# Nanobody mutations against a Cyclophyllidea glutaredoxin domain

The target is a glutaredoxin domain-containing protein from Cyclophyllidea.

Target sequence: MDSRSFIEAKIAQRPILLIGKAYDPLSREVAQYLKNLDLNKGHNNIFEELYIDQRQDVSVIDTYIYHKWLTKCRTVPHLFIRGEYIAGGMDLIWLLRKGVLRKLLTNQCIC

Starting nanobody, numbered sequentially like the target: EVQLVESGGGLVQAGGSLRLSCVASGITLAGSWNAWYRQPPGNERDWVATIRKSSTYYADSVKGRFTVSRDNAKNTLYLQMNSLEPEDTATYYCWDASEDIWGQGTLVTVSS

Here is the predicted structure of the unmutated complex.
């Protein structure tokens, strides 16, 4: 499975997918927030954290996301909800810190 | 100088409509996340609607009644408010993510 097909499969498979890098403080901030919501209790497999920094194809993945969703830069994290790209990098951090992310998750009935 | 200036607030009868505007200067709204918040009298500021590119998001309490939009040529964010209810009474603020900046607010009062 090539890098693009792998990422698309993950996006389609999970109601909430966070793509990040384990060393990145912004990725950790969003991941911790989403983990604190405890979305996967009851084995629903709602939320997945996908860390790409140790992968051999990390730059192919970064480049693919950048071009397909026209992100501002190649900066993680990236958040997908029900197959749609929501935000990445500092945009995602502001959505979290301003309470918008919480409302988006509630409005899409991900509880 | 970077600023957001809201306008279009006022007194309106329940069931009525208003259109709020938020004009940006010193920044470009295109490509950013922009949102409307509101602060009812004596309460905390609460999220109303968000726009980025072609995607829009709404709080449940306004879904179907409010529409957020943006005119990139005029660098202006809008909130069309229809079927207004007394509980929509609040000071409405616009927000821009890129500078993390707020406007000064515009008061909307909905009478029964």
């Amino acid at each position: 499975m090539d890098s693009r097909s792998f990422i698309e499969a993950k996006i389609a498979q999970r109601p909430i997918l966070l793509i990040g890098k384990a060393y990145d403080p912004l990725s950790r901030e969003v991941a911790q927030y989403l983990k604190n919501l405890d979305l996967n209790k009851g084995h629903n497999n709602i939320f997945e954290e996908l860390y790409i920094d140790q992968r051999q194809d990390v730059s192919v993945i970064d480049t693919y996301i950048y071009h397909k969703w026209l992100t501002k830069c190649r900066t993680v994290p990236h958040l997908f909800i029900r197959g749609e790209y929501i935000a990445g990098g500092m945009d995602l951090i502001w959505l979290l810190r301003k309470g918008v992310l919480r409302k988006l998750l509630t409005n899409q009935c991900i509880c | 100088e970077v600023q957001l200036v809201e306008s279009g607030g006022g007194l309106v009868q329940a069931g009525g409509s208003l259109r709020l505007s938020c004009v940006a200067s010193g920044i470009t709204l295109a490509g950013s996340w922009n949102a409307w918040y509101r602060q009812p009298p004596g309460n905390e500021r609460d999220w109303v609607a968000t726009i980025r590119k072609s995607s829009t998001y709404y709080a449940d309490s306004v879904k179907g009644r409010f529409t957020v939009s943006r005119d990139n040529a005029k660098n202006t964010l809008y909130l069309q408010m229809n079927s207004l209810e007394p509980e929509d009474t609040a000071t409405y603020y616009c927000w821009d993510a890129s500078e993390d900046i707020w406007g000064q607010g515009t008061l909307v009062t909905v009478s029964s």

All structures and effects described here are predicted by computation, and none has been measured in the laboratory.

## W95G and D100H

In the nanobody's CDR3, W95 rests against target W94 and K98, while D100 touches W94 and forms a salt bridge with K98. Replacing both is predicted to destabilize the complex, and no reliable binding orientation emerges. Losing either the aromatic surface or the negative charge could be responsible.

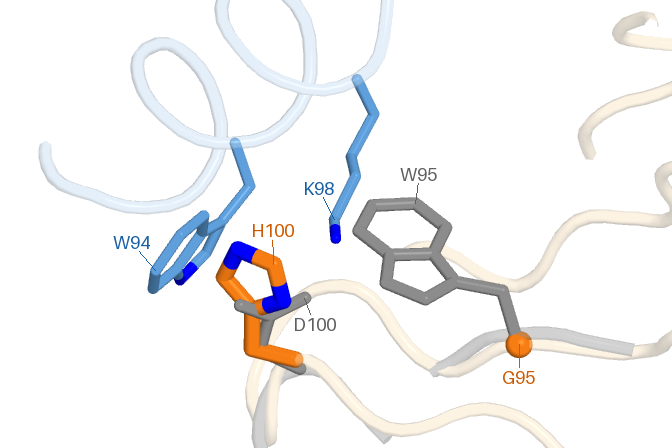
W95G and D100H overlaid on the earlier pose near target W94 and K98, with old side chains gray, new ones orange and target residues blue. These views use one predicted model apiece and draw its polar contacts as dashes; a bond that most other predictions lack is treated as absent in the text.

## Y57F and D100T

CDR2 residue Y57 lies against target L104, and D100 pairs with target K98. This design is expected to be a weaker binder than the start. Its placement is uncertain, and the effects of losing the hydroxyl and the charge cannot be separated.

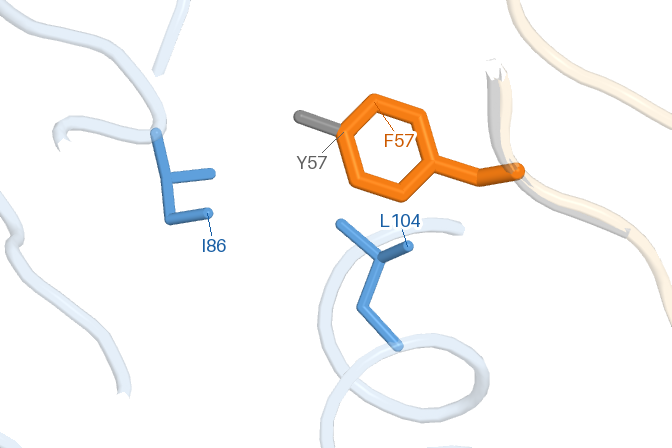
Y57F overlaid on the earlier pose, with target I86 and L104.

## Y57G

Here the ring that meets target L104 is removed on its own. The mutation is predicted to be damaging. The nanobody finds no dependable position, which suggests that this hydrophobic patch needs a side chain to cover it.

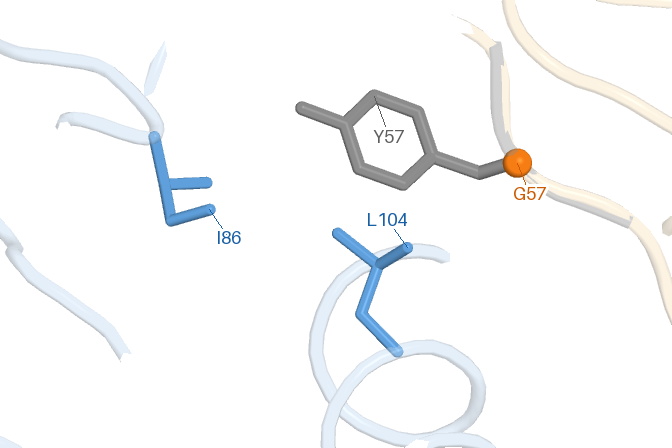
Y57G overlaid on the earlier pose beside target I86 and L104.

## T50G and Y58V

In CDR2, T50 touches target V100, and Y58 hydrogen-bonds through its backbone to target N107. Together the mutations are predicted to boost binding greatly, and this design becomes the current lead.

V58 keeps the backbone bond, while G50 makes no lasting contact. Nanobody W33 and Y37 now reach V100, and W33 gains a backbone hydrogen bond to target D91 while leaving I86. Removing the threonine may let these aromatics settle closer, though neither mutation is tested alone.

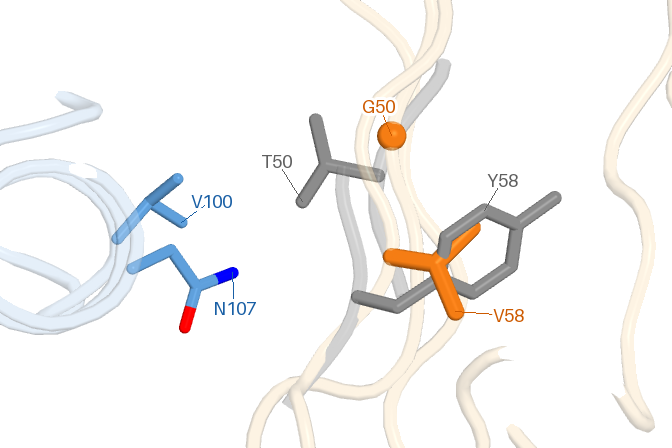
T50G and Y58V with target V100 and N107.

## A59Y

CDR2 residue A59 only grazes target N107. Tyrosine here is predicted to be advantageous and joins the current lead. Its ring lies against target K103 and N107, and neighboring nanobody D60 gains contact with N107, including a backbone hydrogen bond. The larger residue probably covers helix surface that alanine cannot reach.

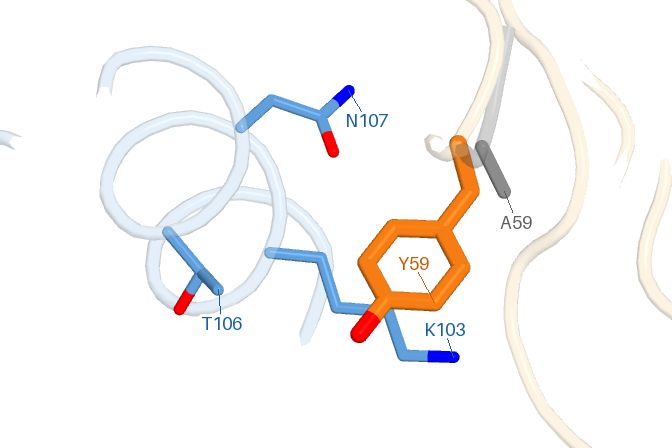
A59Y with target K103, T106 and N107.

## S55T

S55, in CDR2, hydrogen-bonds to target E84. Threonine is predicted to be tolerated, with no real gain, so serine stays. T55 merely brushes E84, implying that the bond contributes little.

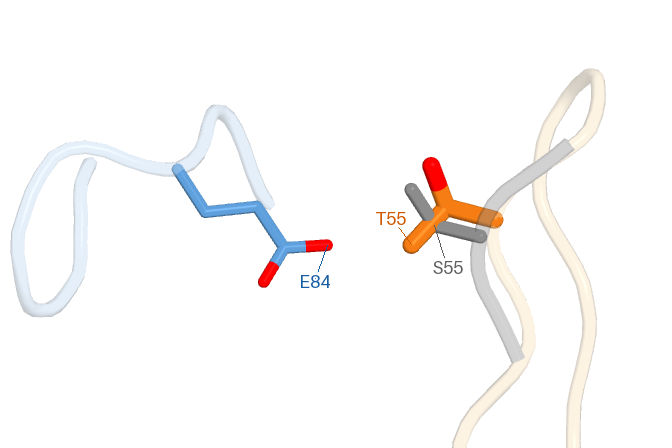
S55T beside target E84.

## S98T

CDR3 residue S98 makes a backbone hydrogen bond to target D91. With threonine, predicted binding is essentially unchanged, and the current lead stands. T98 hydrogen-bonds to target K72 and D91 and rests against K72. Such polar contacts may do little more than replace bonds to water.

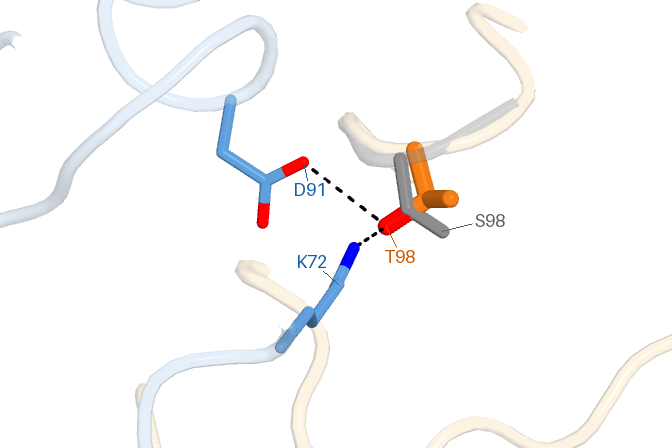
S98T with target K72 and D91.

## R52I

R52, in CDR2, hydrogen-bonds to the backbone of target W69 and lies against Y85. Isoleucine is predicted to diminish binding sharply.

I52 only skims target I86. Nanobody K53 picks up the bond to W69 but leaves L70, while Y57 and Y59 lose their packing against target E84 and N107. Arginine's reach and hydrogen-bond donors appear to hold CDR2 in place.

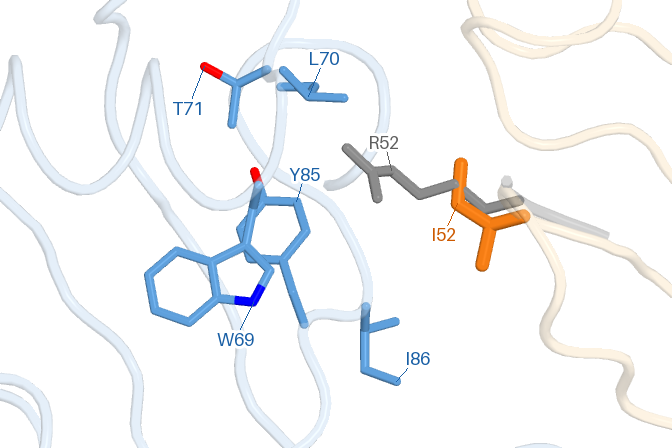
R52I with target W69, L70, T71, Y85 and I86.

## G31S and D100T

G31, in CDR1, lightly contacts target K72 and D91, and D100 holds the salt bridge to target K98. The pair is expected to hurt badly, leaving no credible pose. The lost charge is a plausible cause, although serine could also disturb the loop.

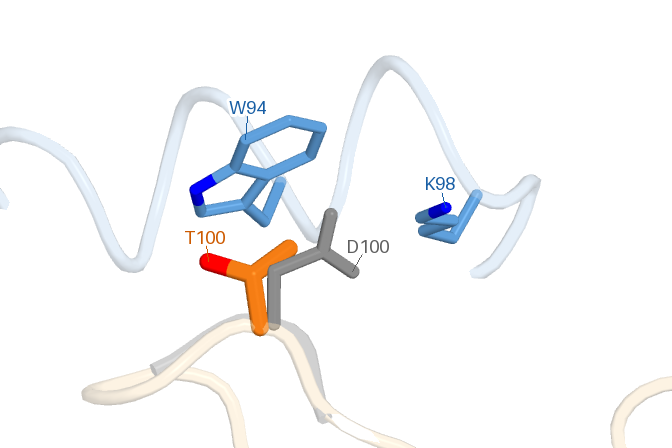
D100T overlaid on the earlier pose, with target W94 and K98.

## K53W and Y57W

In the current lead, CDR2 residue K53 touches target L70, while Y57 hydrogen-bonds to target E84 and covers E84, I86 and L104. Two tryptophans are predicted to stabilize the complex, and both are carried forward.

W53 keeps the L70 contact and adds a hydrogen bond to its backbone. W57 retains the tyrosine's partners. Indole offers a broad nonpolar face and an NH donor, which may suit both sites, though each one's share is unknown.

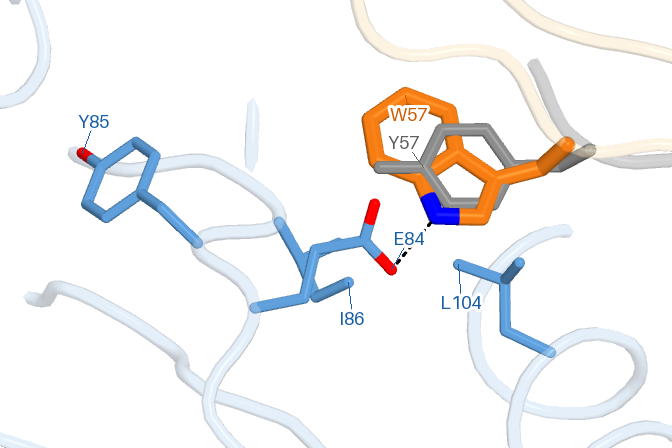
Y57W with target E84, Y85, I86 and L104.

## W95I and S98N

Nanobody W95 spans target W94, L95 and K98, whereas S98 now sits at the fringe of target K72 and D91. This design is expected to be a much weaker binder than the current lead. Its pose is unresolved. Isoleucine may be too small to replace the indole, but asparagine's role is not isolated.

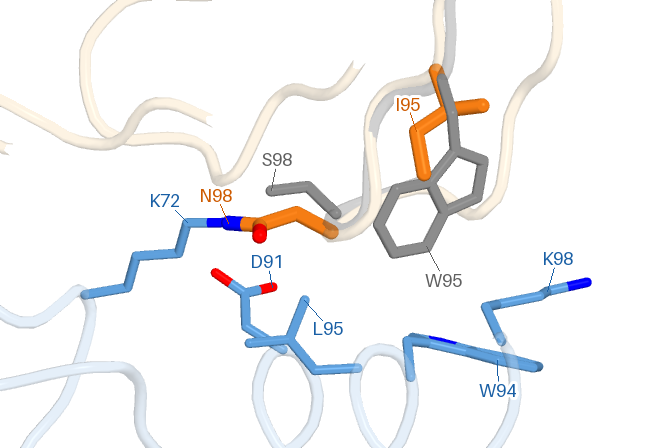
W95I and S98N overlaid on the earlier pose, with target K72, D91, W94, L95 and K98.

## S32K and R52T

CDR1 residue S32 has slight contact with target K72. R52 bonds to the backbone of target W69 and L70 and leans on Y85. The combination is predicted to be highly damaging.

K32 reaches K72, but T52 only grazes target I86. Nanobody W53 loses its bond to L70 and gains contact with W69, and S55 bonds to target E84. As with R52I, a short side chain seems unable to anchor the loop.

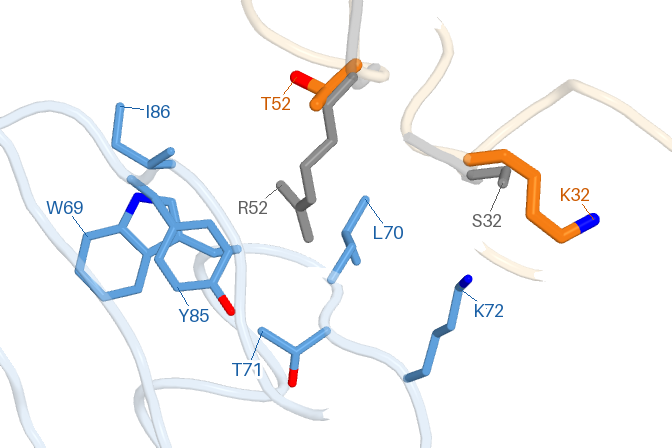
S32K and R52T with target W69, L70, T71, K72, Y85 and I86.

## W33Y

W33, in CDR1, hydrogen-bonds to the backbone of target I86 and nestles against L95 and V100. This single mutation is predicted to destabilize the complex severely. No trustworthy pose remains, perhaps because tyrosine cannot match both the indole's breadth and the position of its donor.

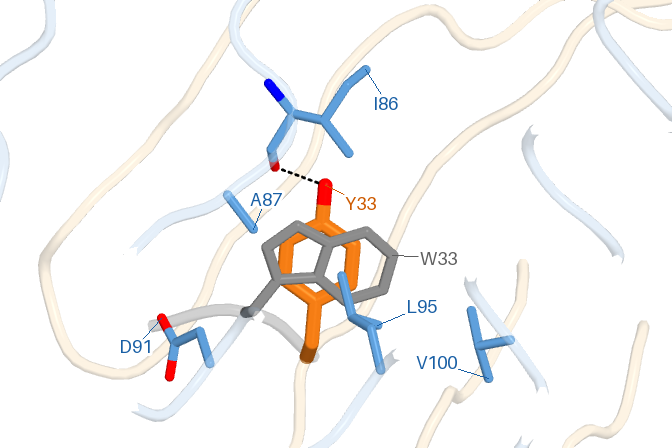
W33Y with target I86, A87, D91, L95 and V100.

## W53V and D100M

W53 contacts target L70 and bonds to its backbone, while D100 meets target W94 and K98. The mutations are expected to hurt. V53 still touches L70 and M100 still touches W94, but the hydrogen bond and salt bridge disappear. Nonpolar contact alone seems insufficient at one or both sites.

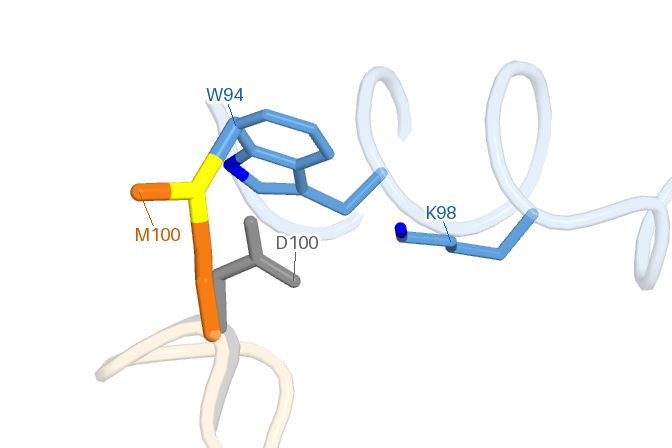
D100M with target W94 and K98.

## G31F and S32M

Both CDR1 residues make only glancing contact with target K72. Enlarging them is predicted to diminish binding. M32 settles against K72, and F31 finds no consistent partner. These contacts do not explain the decline.

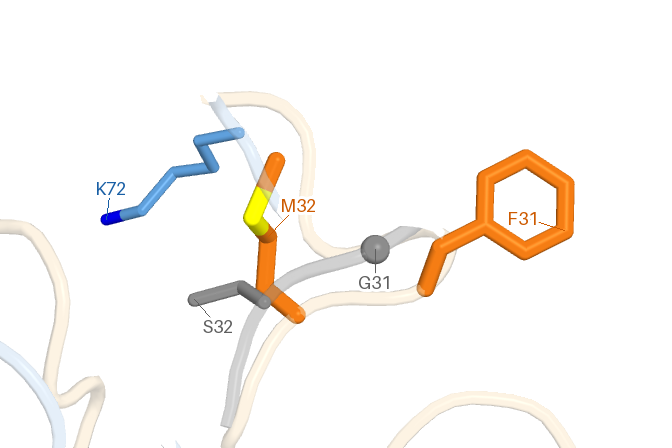
G31F and S32M near target K72.

## V58Y and Y59R

V58 makes a backbone bond to target N107, and Y59 covers target K103 and N107. Restoring tyrosine at 58 with arginine at 59 is expected to give a far weaker binder. The model cannot place it with confidence. Arginine may be repelled by K103, and the reversion may undo part of an earlier gain.

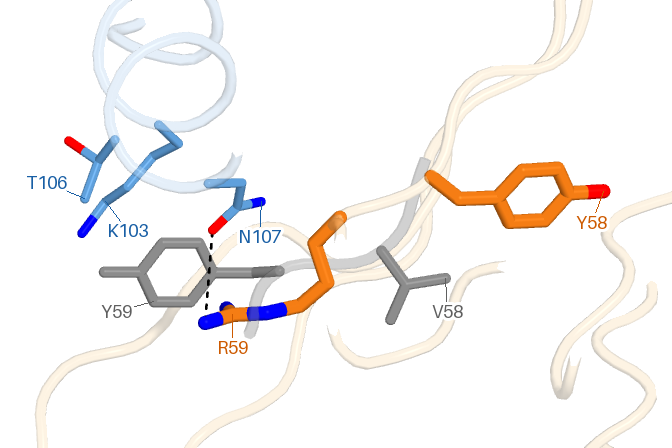
V58Y and Y59R with target K103, T106 and N107.

## A97R and D100Y

CDR3 residue A97 sits against target D91, and D100 pairs with target K98. A large loss of binding is predicted, with no well-defined pose. Although arginine could in principle pair with D91, two bulky residues may crowd the helix, and tyrosine cannot form the salt bridge.

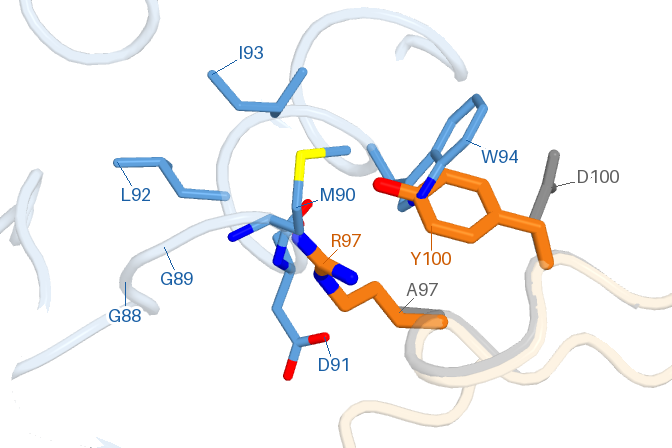
A97R and D100Y overlaid on the earlier pose, with target residues G88 through W94.

## Y59D and D100Y

Y59 lies along target K103 and N107, while D100 contacts target W94 and K98. This pair is predicted to destabilize the complex strongly, and its orientation is uncertain. Any attraction between D59 and K103 apparently fails to offset the loss of a ring at one site and a charge at the other.

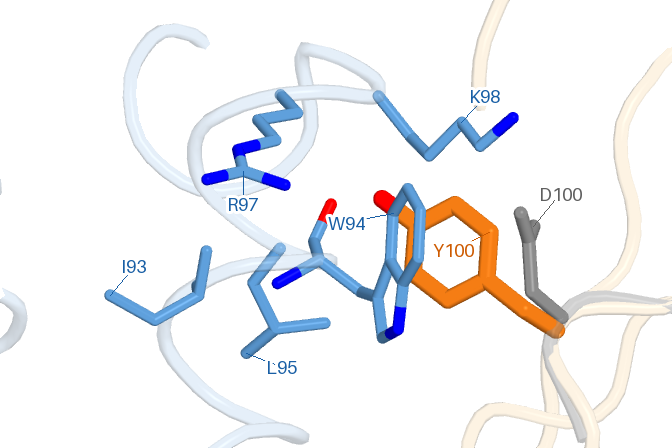
D100Y overlaid on the earlier pose, with target I93, W94, L95, R97 and K98.

## The final design

The best design carries T50G, K53W, Y57W, Y58V and A59Y. It has a confidently modelled interface and is expected to be a much stronger binder than the start.

Final sequence: EVQLVESGGGLVQAGGSLRLSCVASGITLAGSWNAWYRQPPGNERDWVAGIRWSSTWVYDSVKGRFTVSRDNAKNTLYLQMNSLEPEDTATYYCWDASEDIWGQGTLVTVSS

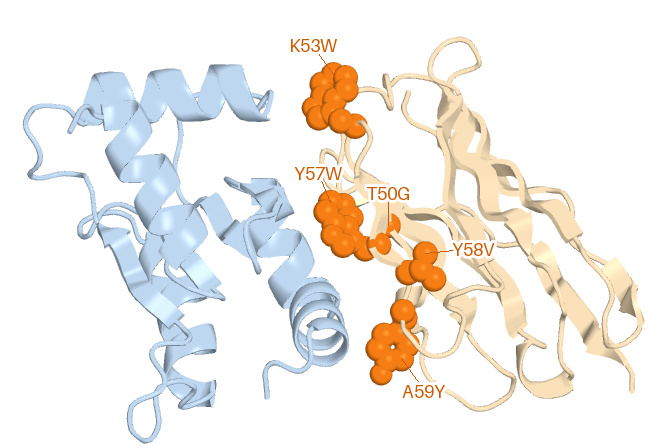
The final complex, with the target pale blue, the nanobody pale orange and side chains that differ from the start as orange spheres.

## What the target wants from a binder

The predictions favor large aromatics over the target's hydrophobic surface. Nanobody W33 covers target L95 and V100, W57 covers I86 and L104, W95 covers W94, L95 and K98, and framework W47 covers V100, K103 and L104. Tyrosine at 59 suits the helix around target K103 and N107. Glycine at 50 with valine at 58 is favored as a pair.

Exposed target backbone calls for hydrogen-bond donors: nanobody R52 and W53 at the W69–L70 segment, W33 at I86, and Y37 at K98. Target K103 and K98 pair with nanobody D46 and D100. Every design that replaces D100 fares worse, though always alongside another mutation.

The predictions argue against shortening R52, exchanging W33 for tyrosine, stripping the ring from position 57, shrinking W95 or enlarging 31 and 32 together. Serine-to-threonine changes at 55 and 98 make little difference.